Researcher: The target is a START domain-containing protein from Vibrio.

Target sequence: MTNLGKSICIFSLIASSAVWAKPVASWKFESDSDGITIYSREHSDGLVEIRARMFAPTSYGAFLLLLEDTANVPNWIDNVSLSRVIKQISSNENIVYTQFAAPWPAKDRDMVTYSKYSVDEIGFTLNIKDAPPASLPEQEDYIRITSVKATWTLQKLTNGSALIEYVAFADPGGALPDWLANKLAKESARNTFMGLREQLPNYQGSAHPNIKE

Starting binder sequence: GERRRERRERRRKRRKWRRKLRKLKASLQEELRNPPPGFTEENAAQAREFIKGLDALIAQLLEEDRRD

Predicted complex (target, then binder):
């Protein structure tokens, strides 16, 4: 197989190596289009953090219901082909398995993540990181993403909207030039936020049992 | 029944990927026409080479769709 096939295998927002990297620059504005703002910043190991934000009408409960509807996740998170909860640890902690599609013949990616959310006076926070190694064995046809770190935050505003932010590292997948990997990560974040905005209305008006608004 | 359902799903996935690859190609072509600040000649050369790869993948997906 040519190097080109390996170069095209990653089209998703993928977090990696966040625990060992430290930022070396402040947030850099990248774009603001259709109400979605993208920033980036570089870390000491060359990884780039992507920060996406937008304002959208939603409650914390509705947002969480959307995320927990894992059968629907492939319809709005860019390049996801499957998402399922493999273990519910507590009311606000779980382990999730996610598969990301790549164009054939490139290998798809997967990840196994630990998620924990909380709500306080500042707002809603969902932290995502690698699950313990034994949570799910590597799958034959997938490249396992490791060193995952990502964060969702929501802050309700007085006008019925919330500020929604997502921060995660871009993982270039090795063979791509950094600029191209960063471009793909930023586009994936934008596509996901467009999908999120389209989906949120379907969950409004529903209360989440574990969320006090 | 099941074989027809599986064939339709494979074709749907290939169409979805062709659309994604075409969008990426269009985005790269726009950057070549209107380079952002800091976009180097090396970046442009890499973009043109990557577009050739996208064209090859799109063609491969079309051929697989025709055979399926």
């Amino acid at each position: 197989m040519t190097n080109l096939g390996k170069s095209i295998c990653i089209f998703s927002l993928i977090a990696s190596s966040a625990v060992w990297a430290k930022p070396v620059a402040s947030w850099k504005f990248e774009s603001d289009s259709d109400g979605i703002t993208i920033y980036s910043r570089e870390h000491s190991d060359g990884l780039v953090e992507i920060r996406a934000r937008m304002f959208a009408p939603t409650s914390y409960g509705a947002f969480l219901l959307l995320l927990e509807d894992t059968a629907n996740v492939p319809n709005w998170i860019d390049n996801v082909s499957l998402s399922r909860v493999i273990k519910q640890i507590s009311s606000n902690e779980n382990i999730v398995y996610t598969q990301f599609a790549a164009p054939w013949p490139a290998k798809d990616r997967d990840m196994v993540t630990y998620s924990k959310y909380s709500v306080d006076e500042i707002g809603f926070t969902l932290n995502i990181k690698d699950a313990p190694p034994a949570s799910l064995p590597e799958q034959e046809d997938y490249i396992r993403i490791t060193s995952v770190k990502a964060t969702w935050t929501l802050q309700k505003l007085t006008n019925g909207s919330a500020l929604i932010e997502y921060v995660a590292f871009a993982d270039p997948g090795g063979a791509l030039p950094d600029w191209l990997a960063n471009k793909l990560a930023k586009e994936s974040a934008r596509n996901t936020f467009m999908g999120l905005r389209e989906q949120l209305p379907n969950y409004q008006g529903s209360a989440h049992p574990n969320i006090k608004e | 029944g099941e074989r027809r359902r599986e064939r339709r799903e494979r074709r749907r996935k290939r169409r979805k990927w062709r659309r994604k690859l075409r969008k990426l190609k269009a985005s790269l072509q726009e950057e070549l026409r209107n380079p952002p600040p800091g976009f180097t000649e090396e970046n442009a050369a890499q973009a043109r080479e990557f577009i050739k790869g996208l064209d090859a993948l799109i063609a491969q997906l079309l051929e697989e769709d025709r055979r399926d």

Modeller: However plausible they look, all the structures and binding effects here are computed, not measured.

Researcher: In the first trial, does Gln46Glu, in the binder's second helix, make a worse binder than the starting design?

Modeller: Yes, it is predicted to bind worse, so the start remains the working design. Gln46 packs against the target's Pro177 and Trp179 and hydrogen-bonds to that tryptophan. Glutamate keeps the hydrogen bond and the proline contact but loses the tryptophan packing, perhaps because a charged group prefers water.

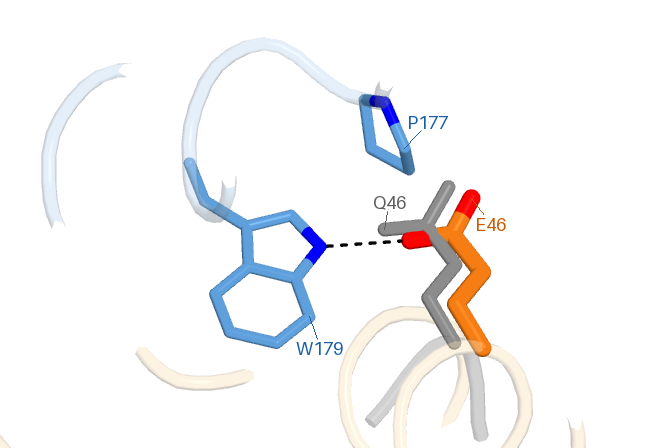
Gln46Glu beside the target's Pro177 and Trp179, with the old side chain gray, the new one orange and target residues blue. Only one of the repeated predictions is pictured each time, with dashes for its possible hydrogen bonds; a bond that most other predictions lack is treated as absent in the text.

Researcher: Do Ser27Glu and Glu31Arg together, in the first helix, strengthen the binder's hold?

Modeller: No, predicted binding gets far weaker. Ser27 hydrogen-bonds to the target's Lys183 and Glu187, and Glu31 forms a salt bridge with Lys183. The variant has no reliable pose. Each replacement could bring like charges together, but their effects can't be separated.

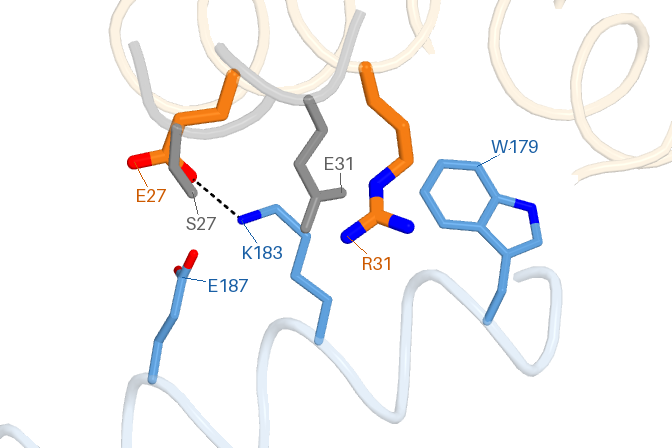
Ser27Glu and Glu31Arg with the target's Trp179, Lys183 and Glu187.

Researcher: True or false: the Phe39Gln variant binds less tightly than the working design.

Modeller: True, far less tightly in the prediction. From the loop between the binder's helices, Phe39 rests against the target's Trp179. With glutamine the binder can't be placed with confidence, which suggests that a polar amide is a poor substitute for the aromatic ring.

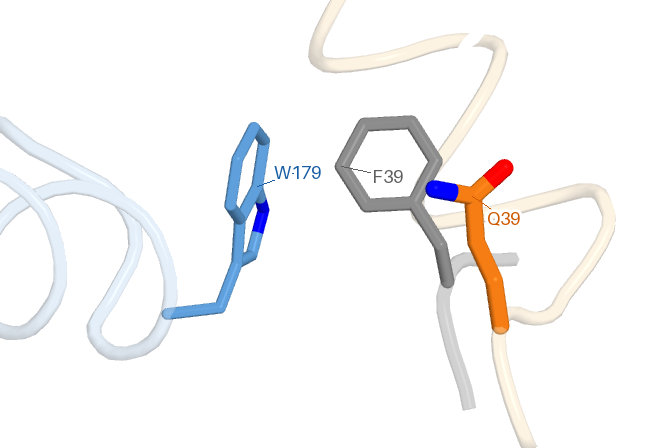
Phe39Gln beside the target's Trp179.

Researcher: Is Leu28Tyr neutral for binding?

Modeller: No, it is predicted to be very detrimental. Leu28, in the first helix, nestles against the target's Trp179 and Lys183. Tyrosine leaves the pose uncertain, possibly through its bulk or its polar hydroxyl.

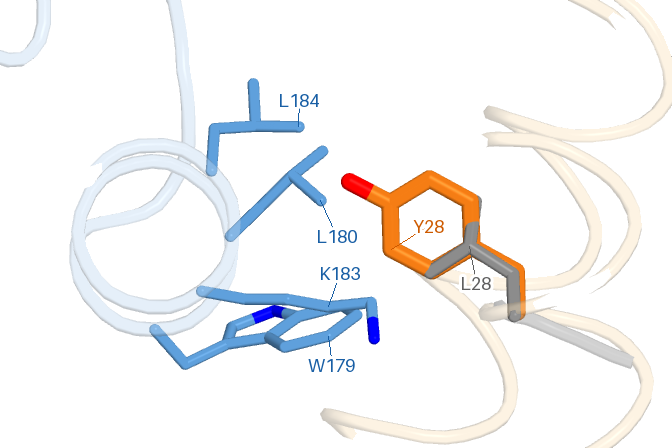
Leu28Tyr laid onto the earlier design's pose, with the target's Trp179, Leu180, Lys183 and Leu184.

Researcher: Would Leu28Phe help or hurt?

Modeller: It is expected to hurt badly, and again no dependable pose emerges. Phenylalanine has no hydroxyl, so the likelier problem in both trials is a rigid ring in a space that suits leucine.

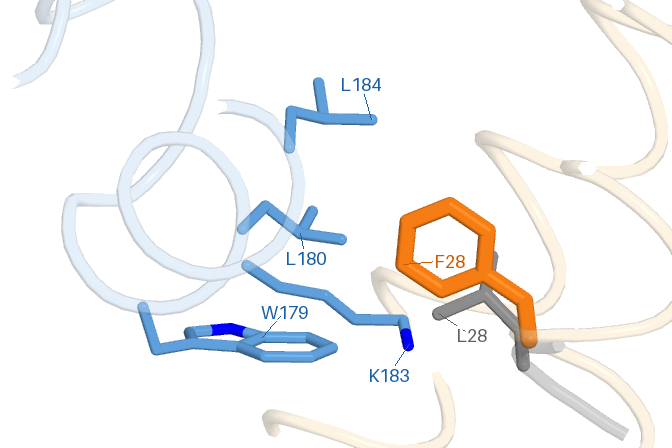
Leu28Phe with the target's Trp179, Leu180, Lys183 and Leu184.

Researcher: Is the Glu31Asp variant predicted to be the better binder?

Modeller: Yes, predicted better, and it becomes the working design. Aspartate keeps the salt bridge to the target's Lys183, though it gives up glutamate's packing against that lysine. The shorter side chain may have less freedom to lose when the charges pair.

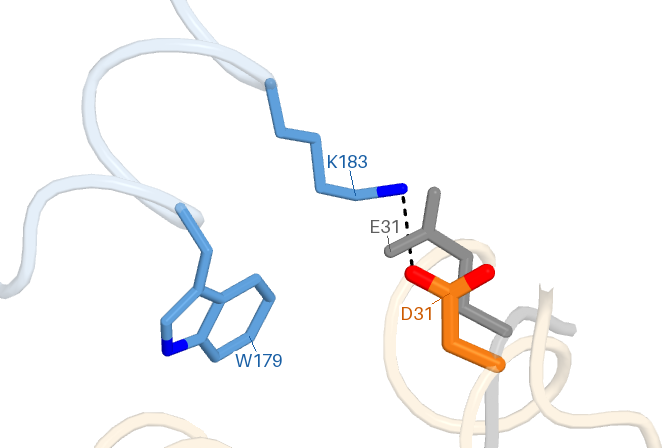
Glu31Asp with the target's Trp179 and Lys183.

Researcher: Is the binder worse after Glu2Arg?

Modeller: No, modelled binding is about the same, and Glu2 stays. At the start of the first helix, neither side chain makes lasting contact with the target, which probably explains why reversing the charge matters so little.

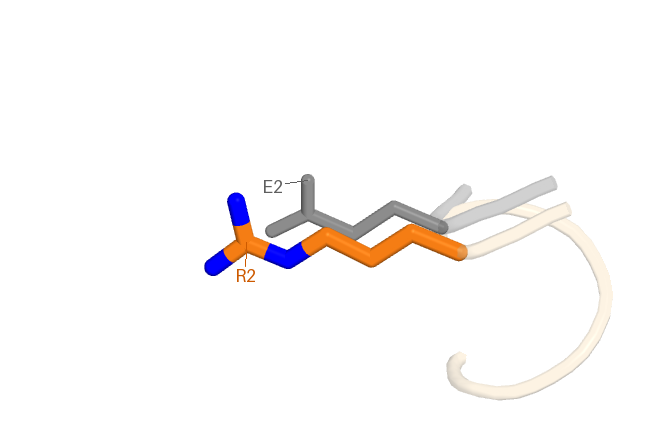
Glu2Arg, with the old binder laid onto the new pose and no target residue near enough to draw.

Researcher: Does Gln46Met strengthen the hold on the target?

Modeller: No, computed binding gets far weaker. Methionine still touches the target's Pro177 but loses both the packing and the hydrogen bond with Trp179. Glutamate keeps that bond and costs less, so a polar tip seems valuable here.

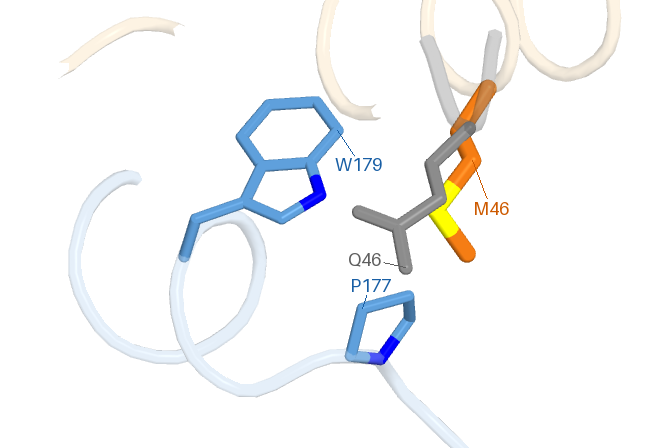
Gln46Met beside the target's Pro177 and Trp179.

Researcher: True or false: with Trp17Arg and Gln46Glu together, the binder holds less tightly than the working design.

Modeller: False; it is predicted to bind more tightly, and both replacements carry forward. Trp17, in the first helix, lies against the target's loop residues Ala101, Ala102 and Pro103. Arginine keeps the Ala101 packing, hydrogen-bonds to the backbone of Ala102 and forms a salt bridge with Asp108. The pose shifts, and the binder's Leu21 now covers Pro103.

Glu46 behaves as before, touching the target's Pro177 and hydrogen-bonding to Trp179. Since it fares worse alone in the starting design, arginine's polar contacts are a plausible source of the gain, but no trial isolates Trp17Arg.

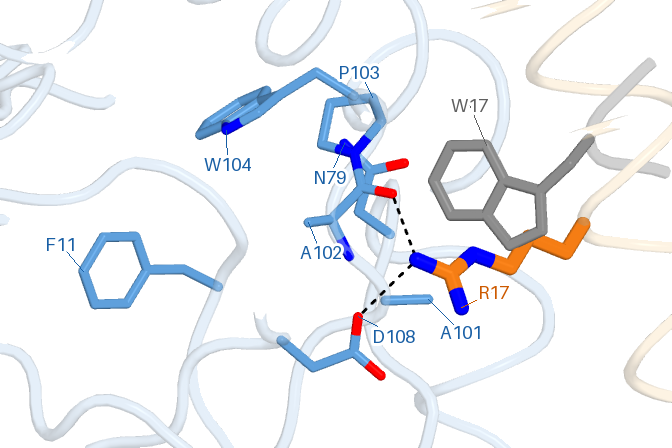
Trp17Arg with the target's Phe11, Asn79, Ala101, Ala102, Pro103, Trp104 and Asp108.

Researcher: Is the combination of Lys23Gln and Ser27Tyr neutral?

Modeller: No, the prediction is that it's detrimental. In the first helix, Lys23 only grazes the target's Asn191, and glutamine makes no consistent contact. Tyrosine packs against the target's Lys183 and Glu187 in place of serine's hydrogen bonds, while the binder's Leu28 trades the target's Trp179 for Leu180. The lost hydrogen bonds may matter, though either replacement could contribute.

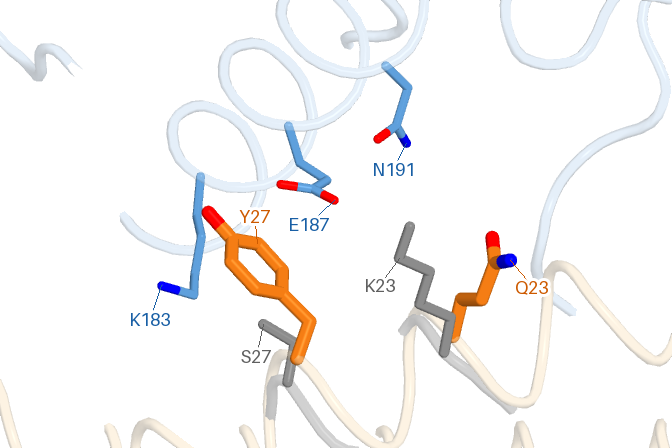
Ser27Tyr and Lys23Gln with the target's Lys183, Glu187 and Asn191.

Researcher: Would Asp31Pro help or hurt the interaction?

Modeller: Hurt, and greatly, according to the prediction. Proline loses the salt bridge to the target's Lys183 and may also distort the helix. The binder's Ser27 now bonds to that lysine through its backbone instead of its side chain, and Leu28 reaches the target's Leu180, apparently without making up the loss.

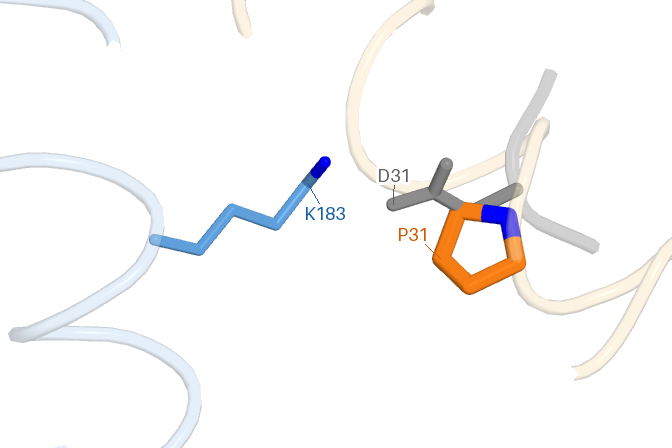
Asp31Pro beside the target's Lys183.

Researcher: Is the Ala47Tyr variant predicted to bind better?

Modeller: No, predicted far worse. Like alanine, tyrosine at this second-helix position touches the target's Trp179. However, the binder's Phe39 and Asn43 lose their contact with that tryptophan, and Phe50 loses the target's Leu176. The large ring probably crowds its neighbours away.

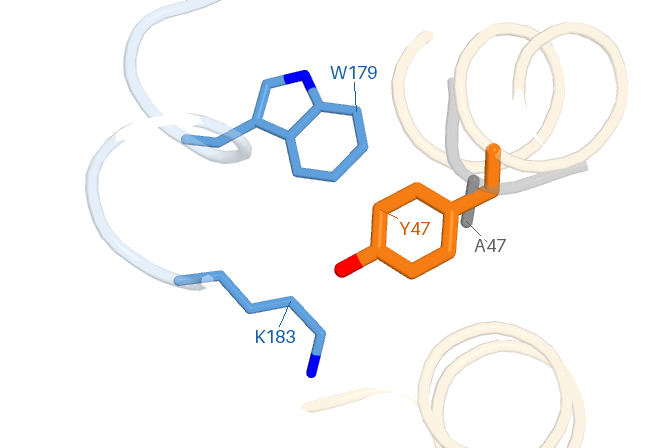
Ala47Tyr with the target's Trp179 and Lys183.

Researcher: Does Leu24Ile leave a worse binder than the working design?

Modeller: No, it is expected to bind better, and it becomes the working design. Leu24, in the first helix, packs against the target's Leu184. Isoleucine keeps that contact and adds Pro103, while the binder's Leu28 gains the target's Leu180. The size is unchanged, so branching nearer the backbone seems to fit this nonpolar patch better.

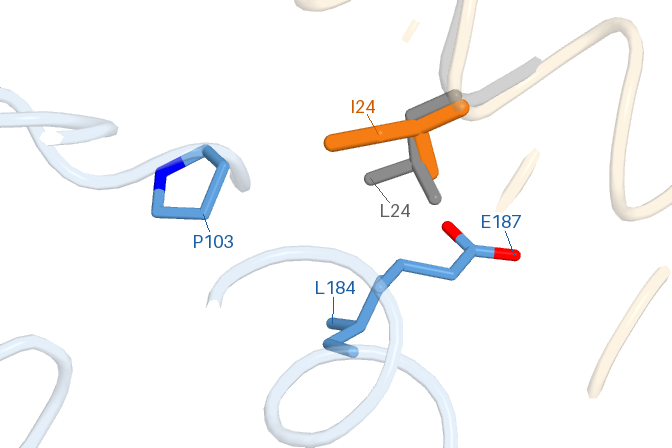
Leu24Ile with the target's Pro103, Leu184 and Glu187.

Researcher: Does Ala45Lys strengthen binding?

Modeller: No, predicted binding stays roughly where it is, and Ala45 is retained. Neither side chain at this second-helix position steadily engages the target. Elsewhere, the binder's Leu54 gains the target's Trp104 and Leu28 loses Leu180, changes that may offset each other.

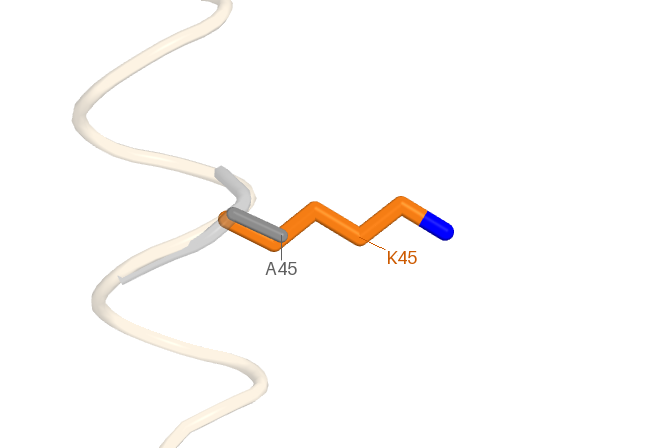
Ala45Lys, with no target residue near enough to draw.

Researcher: True or false: the Leu57Phe variant binds less tightly than the working design.

Modeller: False; predicted binding is roughly equal, so Leu57 stays. In the second helix, leucine just brushes the target's Ala102, Trp104 and Pro105. Phenylalanine packs against the latter two, and the binder's Leu54 also meets Trp104. The contacts don't explain why this brings no gain.

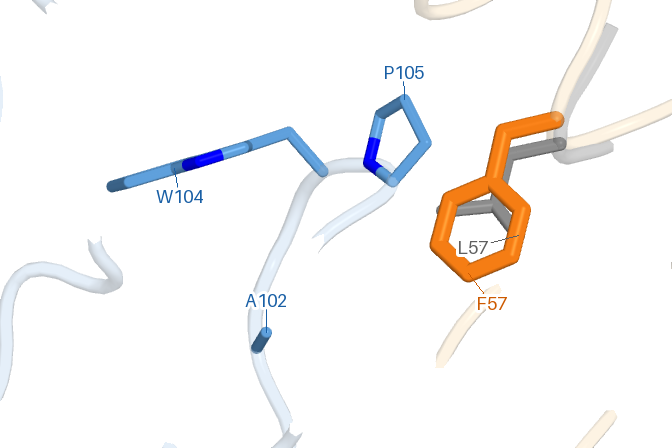
Leu57Phe with the target's Ala102, Trp104 and Pro105.

Researcher: Which design is best overall?

Modeller: The one carrying Trp17Arg, Leu24Ile, Glu31Asp and Gln46Glu. It is predicted to bind far better than the start, with a confidently modelled interface.

Final binder sequence: GERRRERRERRRKRRKRRRKLRKIKASLQEDLRNPPPGFTEENAAEAREFIKGLDALIAQLLEEDRRD

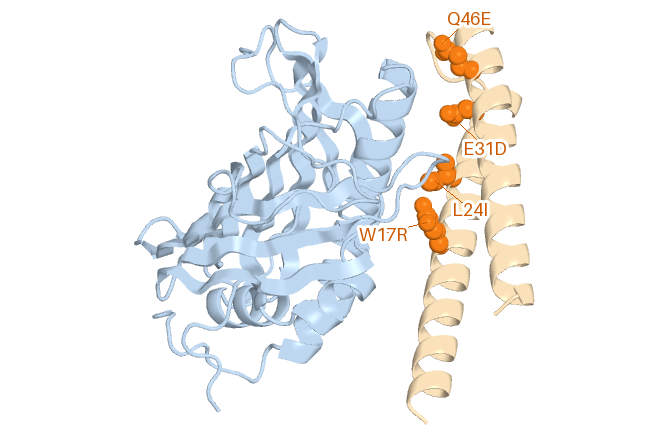
The final complex, with the target pale blue, the binder pale orange and side chains that differ from the start as orange spheres.

Researcher: What does this target want from a binder?

Modeller: The predictions favor a close fit around the target's Trp179. On the binder, that means leucine at 28, an aromatic ring at 39, a small side chain at 47 and a hydrogen-bonding one at 46, alongside Asn43. Nearby, the binder's Ile24 spans the target's Pro103 and Leu184, Leu21 adds to the Pro103 packing, and Phe50 covers Trp104, Leu176 and Leu180.

They also favor matched polar partners: the binder's Asp31 for the target's Lys183, Ser27 for Lys183 and Glu187, and Arg17, tried only with Glu46, for Asp108 and the Ala102 backbone. The binder's Lys20 pairs with the target's Asp78 and Asn79, and Lys16 with the Pro74 backbone, though no trial varies either lysine.

On the binder, the predictions argue against rings at 28 or 47, glutamine at 39, methionine at 46 and proline at 31. Large side chains at 27 and a positive charge at 31 look unfavorable too, but appear only in paired replacements. The replacements tried at 2, 45 and 57 make little predicted difference.